# Nanobody substitutions against an autophagy-related protein

The target, an autophagy-related protein from Pentapetalae: MGKAKSFKDEFTFEQRLDEATDMLAKYPDRVPVIAEKYSRTDLPVLEKKKFLVPKDMSVGHFIHILSGRLRLAPGKALFVFVKDTLPQTSCLLNSVYETYKDEDGFLYMCYSSEKTFGGVATVL

The starting nanobody, numbered sequentially rather than by an antibody scheme: QLQLVESGGGLVQAGGSLRLSCTASGSVQIMGWFRQGPGKEREFVAYIQWRTGGTYYADSVKGRFTISRDNAKNTLYLQMNSLKSEDTAVYYCAARARYGRKTFVWGKGTRVTVSS

Folding the sequences together gives this model.
């Protein structure tokens, strides 16, 4: 299994801004999201990391969609992080987007099988 | 087709200030500044959403640089304060047209040199 480049490593800032601007104009009821694997998790890499998510979708509902895309067994834990925070599953994607969107216009999420990503999780 | 003309580059002492200007020939959706330092890849500096006036900055320039616009002159500005040697670069104006082809167009660039 080779190493996958992150979205920010693969595309320049202006390319990402151009894409996000186009997506927001074309789909005003959705927000552009990049979901990427936490490097230390045992979860598989998403084949498609770029999502257009309805503004009124909850984080919990989006996690359910990701779980299906990852083909996870029932009961397998899946968490999504934004920067160093674990958003409440009841939060709407639009609220998370407006709070944490990158300057390039995308919301970046990191997925993991463990809840300890966003804290002071230092590994020596 | 959208054209961009930059001005205001030059030699300035560290700690000094400089103001860049960029005039667009047509309607824009986004205008901003990028820079490329010696031996480095081009990097984002700041941009403004033209309709709303929303401004965005790279972390490396927050608090020192201010992006602004003059709608009547169709002109973008970058006020650069507290300049450091690390700010030495060719500064490029970039814009996304409001109508027609929706890709970024680039100016020729204006050189900024910060001496110690």
């Amino acid at each position: 299994m080779g190493k996958a480049k992150s979205f920010k490593d693969e595309f320049t800032f202006e390319q990402r801004l151009d894409e996000a601007t186009d997506m927001l104009a074309k789909y005003p009821d959705r927000v552009p999201v990049i979901a990427e694997k936490y490097s230390r998790t045992d979860l598989p890499v998403l084949e498609k990391k770029k999502f257009l998510v309805p503004k009124d979708m909850s984080v919990g509902h989006f996690i359910h969609i990701l779980s299906g895309r990852l083909r996870l067994a029932p009961g397998k834990a899946l968490f999504v992080f934004v920067k160093d925070t674990l958003p409440q599953t009841s939060c709407l994607l639009n609220s998370v987007y407006e709070t944490y969107k990158d300057e390039d216009g995308f919301l970046y999420m990191c997925y993991s099988s463990e809840k300890t990503f966003g804290g002071v999780a230092t590994v020596l | 087709q959208l054209q961009l003309v930059e001005s205001g580059g030059g030699l300035v002492q560290a700690g000094g200030s400089l103001r860049l200007s960029c005039t667009a020939s047509g309607s824009v959706q986004i205008m901003g500044w990028f820079r490329q330092g010696p031996g480095k890849e081009r990097e984002f500096v700041a941009y403004i959403q033209w309709r709303t006036g929303g401004t965005y900055y790279a972390d490396s320039v927050k608090g020192r640089f201010t992006i602004s616009r003059d709608n009547a002159k169709n002109t973008l500005y970058l006020q650069m304060n507290s300049l450091k040697s690390e700010d030495t670069a060719v500064y490029y104006c970039a814009a996304r047209a409001r109508y027609g082809r929706k890709t970024f167009v680039w100016g020729k660039g204006t050189r900024v040199t910060v001496s110690s």

All structures and outcomes here were computed, with each mutant judged on its predicted interface and none measured in an assay.

## 1. Arg96→Asn and Lys102→Ile

Arg96→Asn with Lys102→Ile scored far below the starting design, which remained the baseline. Binder Arg96 had formed a salt bridge with target Asp18, while Lys102 only grazed that residue. The mutant could not be placed reliably, plausibly because it had lost two positive charges beside an acidic patch.

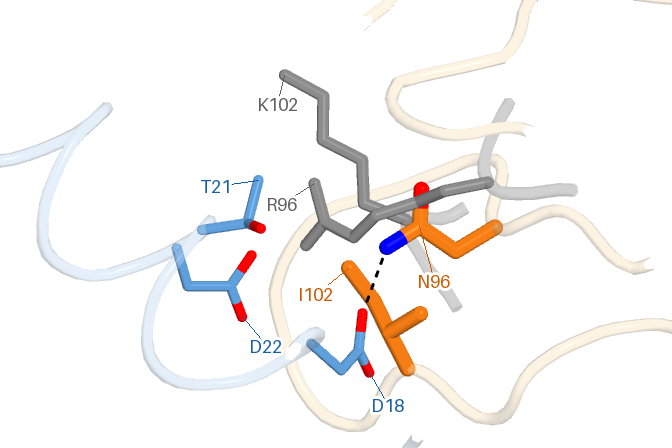
Arg96→Asn and Lys102→Ile, with old side chains in gray, new ones in orange, and target Asp18, Thr21 and Asp22 in blue. The close-ups each come from a single predicted structure, whose polar contacts are dashed; the discussion ignores those that don't recur across predictions.

## 2. Gly54→Thr and Lys102→Arg

Predicted affinity rose with Gly54→Thr and Lys102→Arg, and both entered the baseline. Binder position 54 made no consistent target contact before or after. Arg102 kept the positive charge and extended the light contact from target Asp18 to Asp22 and Ala25. Its broader guanidinium group may have suited these acids, although neither substitution was tested alone.

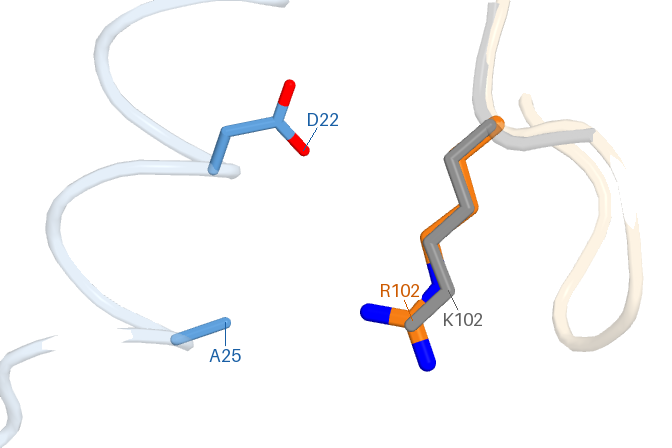
Lys102→Arg beside target Asp22 and Ala25.

## 3. Arg96→Glu and Arg102→His

Arg96→Glu plus Arg102→His was predicted to destabilize the complex severely. In the new baseline, binder Arg96 paired with target Asp18 and Asp22 and rested against Thr21. Glutamate would be expected to repel those acids, while a mostly neutral histidine would remove another nearby positive charge. No dependable binding mode emerged.

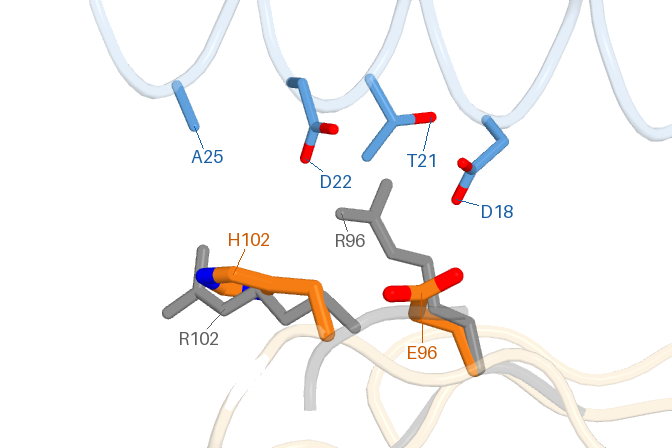
Arg96→Glu and Arg102→His overlaid on the baseline pose, with target Asp18, Thr21, Asp22 and Ala25.

## 4. Arg96→Gly and Phe104→Trp

By the model, the mutant with Arg96→Gly and Phe104→Trp was much less likely to bind. Glycine removed the side chain behind the salt bridges to target Asp18 and Asp22. Tryptophan added bulk where binder Phe104 had lain against target Leu17 and Asp18. Either change could have been responsible, and the mutant's placement was too uncertain to interpret.

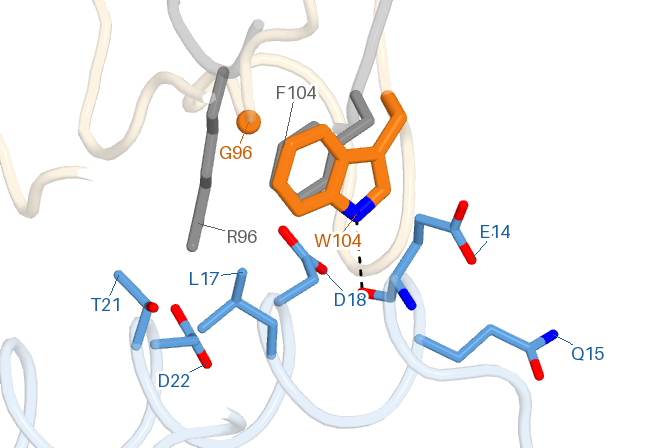
Arg96→Gly and Phe104→Trp with target Glu14, Gln15, Leu17, Asp18, Thr21 and Asp22.

## 5. Tyr47→Ile and Tyr56→Val

With Tyr47→Ile and Tyr56→Val, predicted affinity fell sharply. Binder Tyr47 had covered target Phe13 and Leu17 and hydrogen-bonded to the backbone of target Glu103, a loop residue that binder Tyr56 also contacted. The smaller, branched replacements were hydrophobic but offered neither a ring nor a hydroxyl, which may explain why no convincing complex formed.

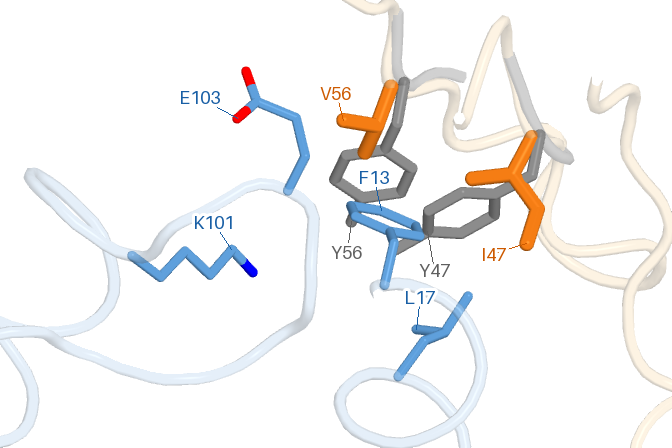
Tyr47→Ile and Tyr56→Val overlaid on the baseline pose, with target Phe13, Leu17, Lys101 and Glu103.

## 6. Gln29→Ser and Tyr47→Lys

The combination of Gln29→Ser and Tyr47→Lys scored far below the baseline. Binder Gln29 had only brushed target Thr21, whereas Tyr47 had sat on the target's hydrophobic Phe13 and Leu17. A charged lysine probably suited that surface poorly, but the docking was unreliable and serine may have contributed too.

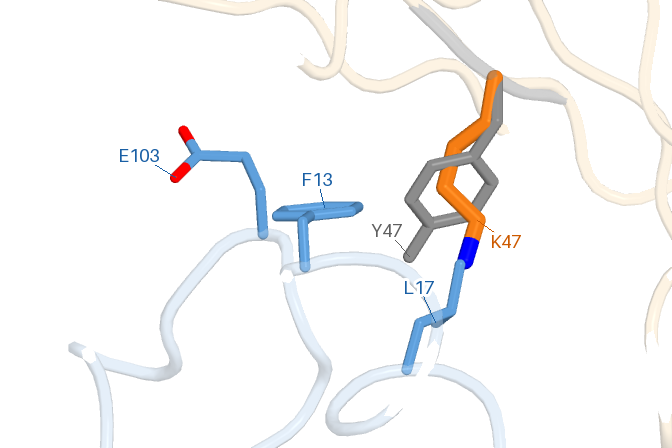
Tyr47→Lys overlaid on the baseline pose, with target Phe13, Leu17 and Glu103.

## 7. Gln29→Leu and Phe104→Leu

Together, Gln29→Leu and Phe104→Leu were predicted to destabilize the complex greatly. One removed a polar amide near target Thr21, and the other removed the flat ring lying against target Leu17 and Asp18. Leucine may have been a poor replacement at either site, but there was no trustworthy arrangement in which to examine its contacts.

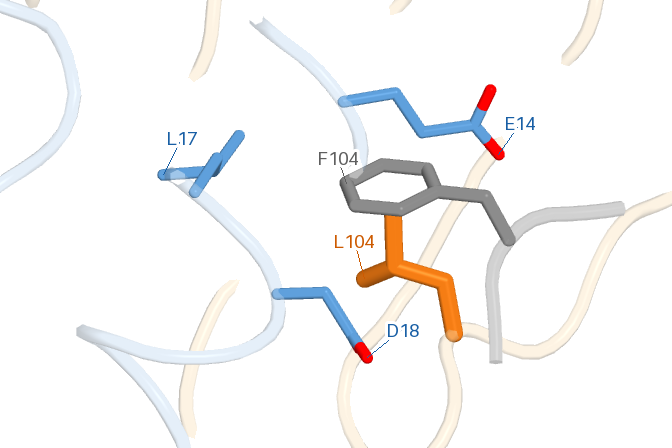
Phe104→Leu beside target Glu14, Leu17 and Asp18.

## 8. Arg98→Leu and Arg102→Ser

Arg98→Leu with Arg102→Ser scored above the baseline, and both were carried forward. Binder position 98 had no persistent target contact in either form. Ser102 still skimmed target Asp18 and Asp22 but no longer reached Ala25, while binder Phe104 gained packing against target Glu14. Positive charge at 102 was therefore dispensable here. The pair may have let this binder loop settle more favorably, though their separate effects were unknown.

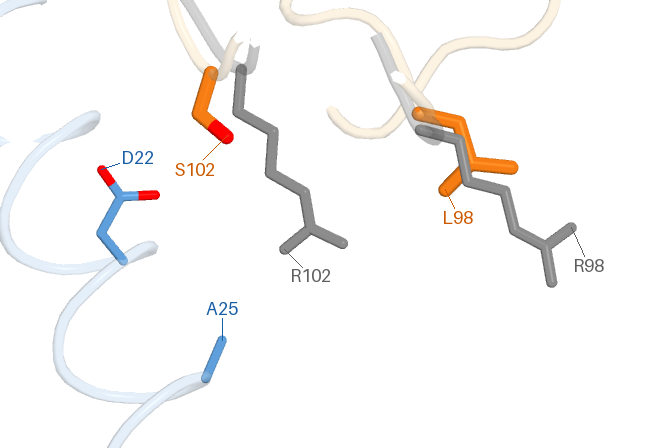
Arg98→Leu and Arg102→Ser with target Asp22 and Ala25.

## 9. Phe104→Arg

Phe104→Arg alone caused a steep fall in predicted affinity. The binder's phenyl ring had spanned Glu14, Leu17 and Asp18 on the target helix, and with arginine the model found no reliable fit. Two neighboring acids might seem to invite a positive charge, but the site apparently depended on packing against the leucine and the acids' nonpolar carbons.

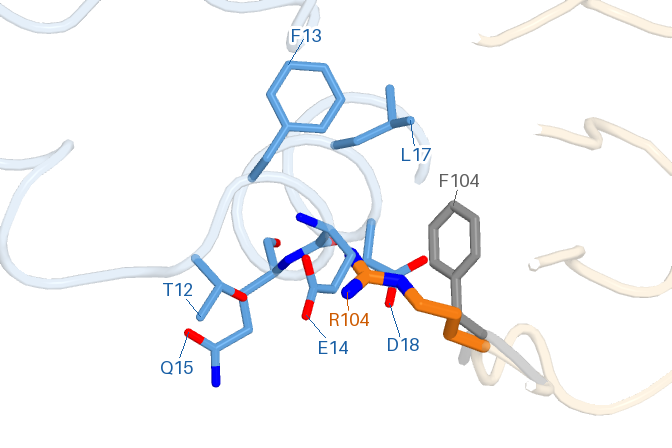
Phe104→Arg overlaid on the baseline pose, with target residues including Phe13, Glu14, Leu17 and Asp18.

## 10. Tyr47→Lys

On its own, Tyr47→Lys made binding much less likely, by the model. It removed the ring that met target Phe13 and Leu17, along with the tyrosine's hydrogen-bonding group near target Glu103, and left the binder's position unresolved. Lysine was thus damaging without the serine of mutant 6, plausibly because burying a charge against hydrophobic residues is costly.

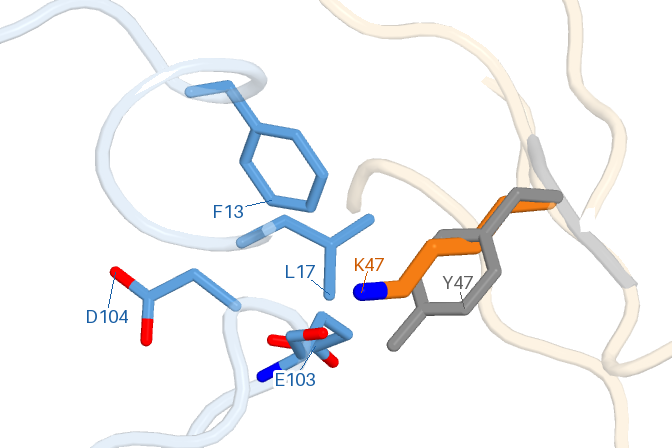
Tyr47→Lys overlaid on the baseline pose, with target Phe13, Leu17, Glu103 and Asp104.

## 11. Tyr56→Phe and Phe104→Tyr

The mutant carrying Tyr56→Phe and Phe104→Tyr scored far below the baseline. Both binder positions stayed aromatic, but one lost a hydroxyl beside target Glu103 and the other gained one near target Glu14, Leu17 and Asp18. The added hydroxyl might have crowded the helix, or the lost one might have mattered at the loop. With two substitutions and no credible docking, the cause stayed open.

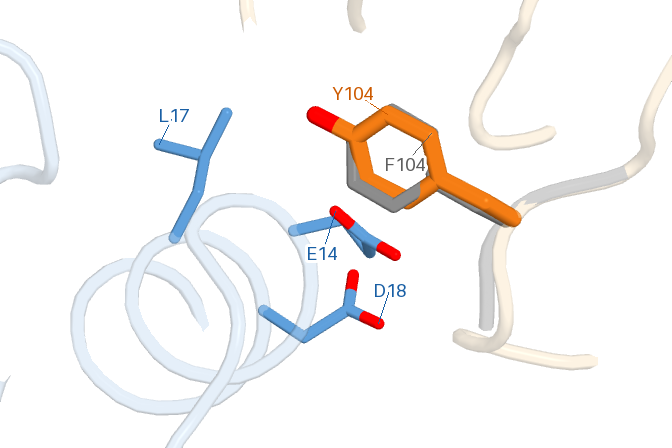
Phe104→Tyr overlaid on the baseline pose, with target Glu14, Leu17 and Asp18.

## 12. Ile30→Arg and Arg96→Gly

A large destabilization was predicted for Ile30→Arg with Arg96→Gly. Binder Ile30 had made a hydrophobic contact with target Leu17, and Arg96 had paired with target Asp18 and Asp22. The mutant had no well-defined placement. An arginine at 30 evidently did not make up for the one lost at 96, and may itself have disrupted the packing.

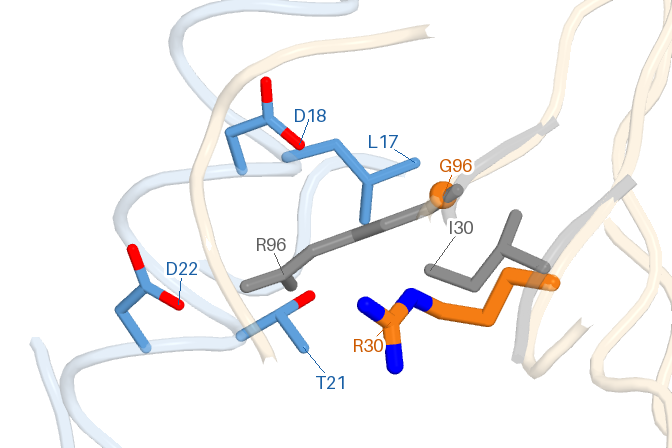
Ile30→Arg and Arg96→Gly overlaid on the baseline pose, with target Leu17, Asp18, Thr21 and Asp22.

## 13. Gln29→Leu

Predicted affinity dropped markedly with Gln29→Leu alone. Like glutamine, leucine made only glancing contact with target Thr21, and binder Arg96 even gained packing against target Asp22. These contacts did not explain the loss. The result did show why mutant 7 could not be blamed solely on position 104.

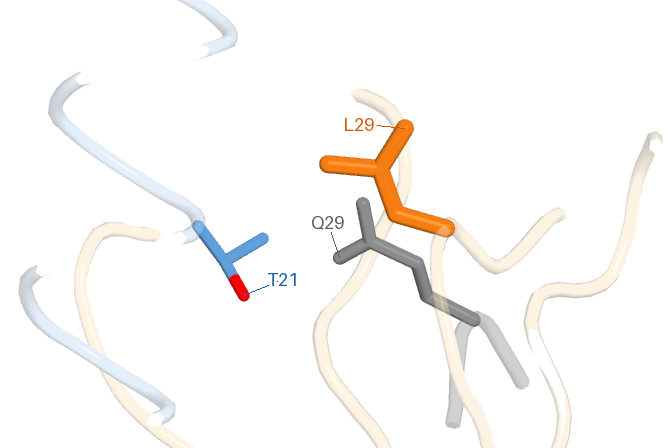
Gln29→Leu beside target Thr21.

## 14. Ile30→Leu and Phe104→Leu

The model rated Ile30→Leu with Phe104→Leu far less likely to bind than the baseline. Both original binder residues had leaned on target Leu17, with Phe104 also reaching Glu14 and Asp18. The replacements preserved hydrophobicity yet gave no reliable complex, suggesting that side-chain shape mattered at one or both positions.

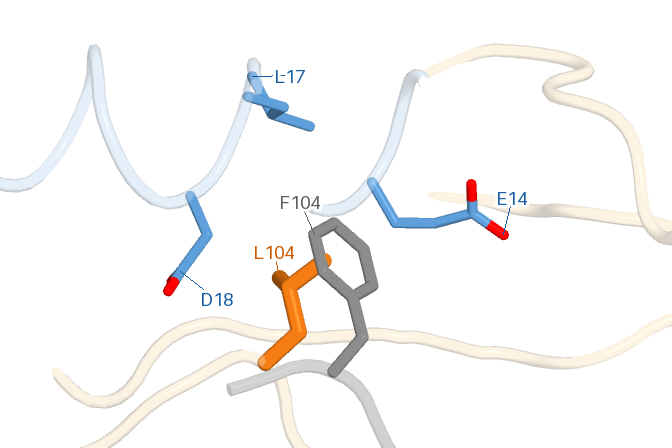
Phe104→Leu with target Glu14, Leu17 and Asp18.

## 15. Thr103→Gly

Thr103→Gly was predicted to stabilize the complex and joined the baseline. Binder Thr103 had made only marginal contact with target Asp18, whereas Gly103 formed a backbone hydrogen bond to it. Glycine permits backbone angles that a branched threonine disfavors, so it probably let the main chain turn toward the carboxylate.

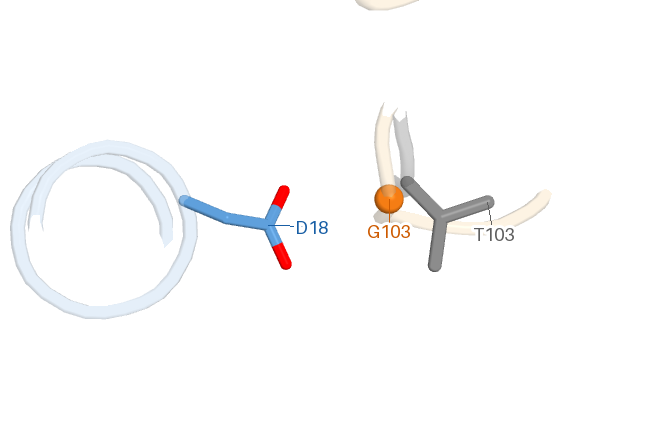
Thr103→Gly beside target Asp18.

## 16. Phe104→Leu

As a single substitution, Phe104→Leu scored far below the new baseline. Leucine still met target Glu14 and Asp18 but lost Leu17. A backbone hydrogen bond to Asp18 appeared at binder position 104 as the one from Gly103 disappeared. New packing of binder Gln29 on target Thr21, and of binder Arg96 on target Asp22, did not compensate. The ring's reach across the helix therefore seemed important.

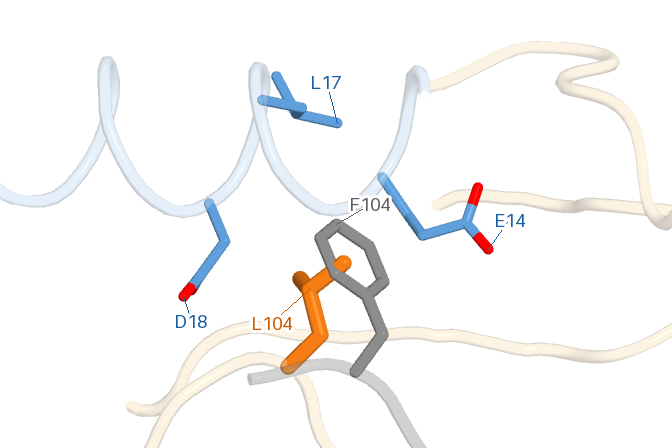
Phe104→Leu among target Glu14, Leu17 and Asp18.

## 17. Thr52→Ser and Phe104→Leu

Thr52→Ser with Phe104→Leu lowered predicted affinity greatly. Binder position 52 had no lasting target contact with either side chain. Leu104 retained packing only against target Glu14, losing Leu17 and Asp18, while binder Gln29 and Arg96 gained the same contacts as in mutant 16. Given that result, leucine was the likelier cause.

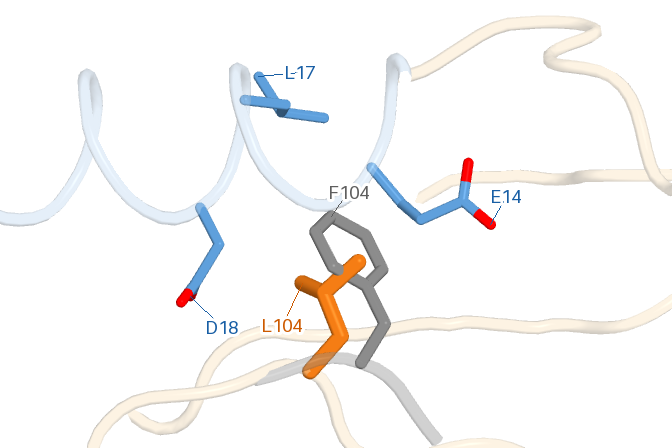
Phe104→Leu shown with target Glu14, Leu17 and Asp18.

## 18. Gln29→Leu and Gly100→Thr

Gln29→Leu plus Gly100→Thr was predicted to destabilize the complex strongly, so neither was kept. Binder position 29 still just grazed target Thr21, and position 100 had no regular target contact before or after. The contacts offered no explanation, although the outcome agreed with that of Gln29→Leu alone.

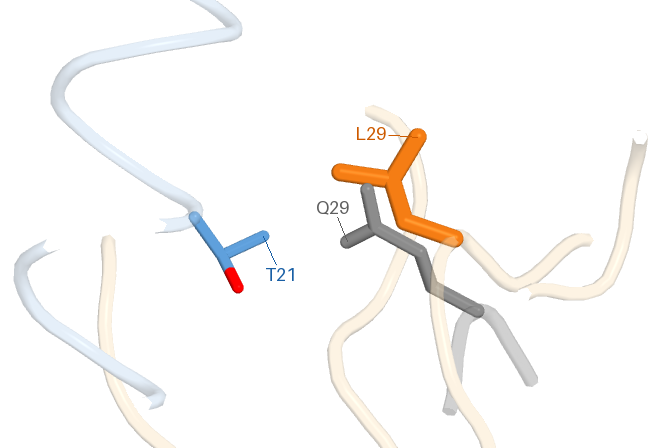
Gln29→Leu next to target Thr21.

## The best design and what the predictions favored

The best design was mutant 15, which scored far above the start and had a confidently predicted interface. It differed from the start by Gly54→Thr, Arg98→Leu, Lys102→Ser and Thr103→Gly.

Its sequence: QLQLVESGGGLVQAGGSLRLSCTASGSVQIMGWFRQGPGKEREFVAYIQWRTGTTYYADSVKGRFTISRDNAKNTLYLQMNSLKSEDTAVYYCAARALYGRSGFVWGKGTRVTVSS

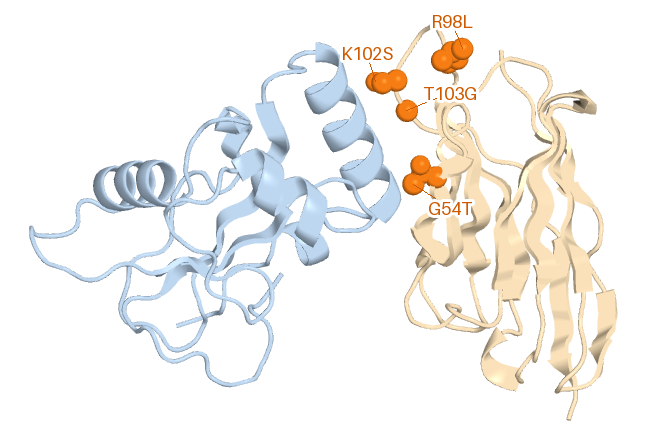
The whole final complex, with the target in pale blue, the binder in pale orange and side chains that differ from the start as orange spheres.

The predictions favored aromatic packing on the target helix around Phe13, Glu14 and Leu17. Binder position 104 did best as phenylalanine, since leucine and arginine each scored far lower alone. Position 47 did best as tyrosine, which combined packing with a hydrogen bond to the target's Glu103 backbone. Binder Ile30 and Tyr56 added contacts to target Leu17 and Glu103, respectively, but were only changed in pairs. Binder Phe34, Phe44 and Trp106 completed the packing and were never varied.

Around that patch, the modelled interface supplied partners for the target's acids. Binder Arg96 paired with Asp18 and Asp22, and every mutant lacking it scored far lower, though each carried a second substitution. Glycine at binder position 103 added a backbone hydrogen bond to target Asp18. Binder Arg42 and Lys62 formed salt bridges with target Glu14 and Glu103, while binder Asp59 left a like charge near Glu103; none of those three was tested.

The predictions argued against putting positive charge at binder positions 47 or 104, removing it from 96, or treating hydrophobic side chains as interchangeable. They also favored glutamine over leucine at 29, despite its slight contact. The gains came from changes beside or away from the main contacts, with the aromatic side chains and Arg96 kept in place.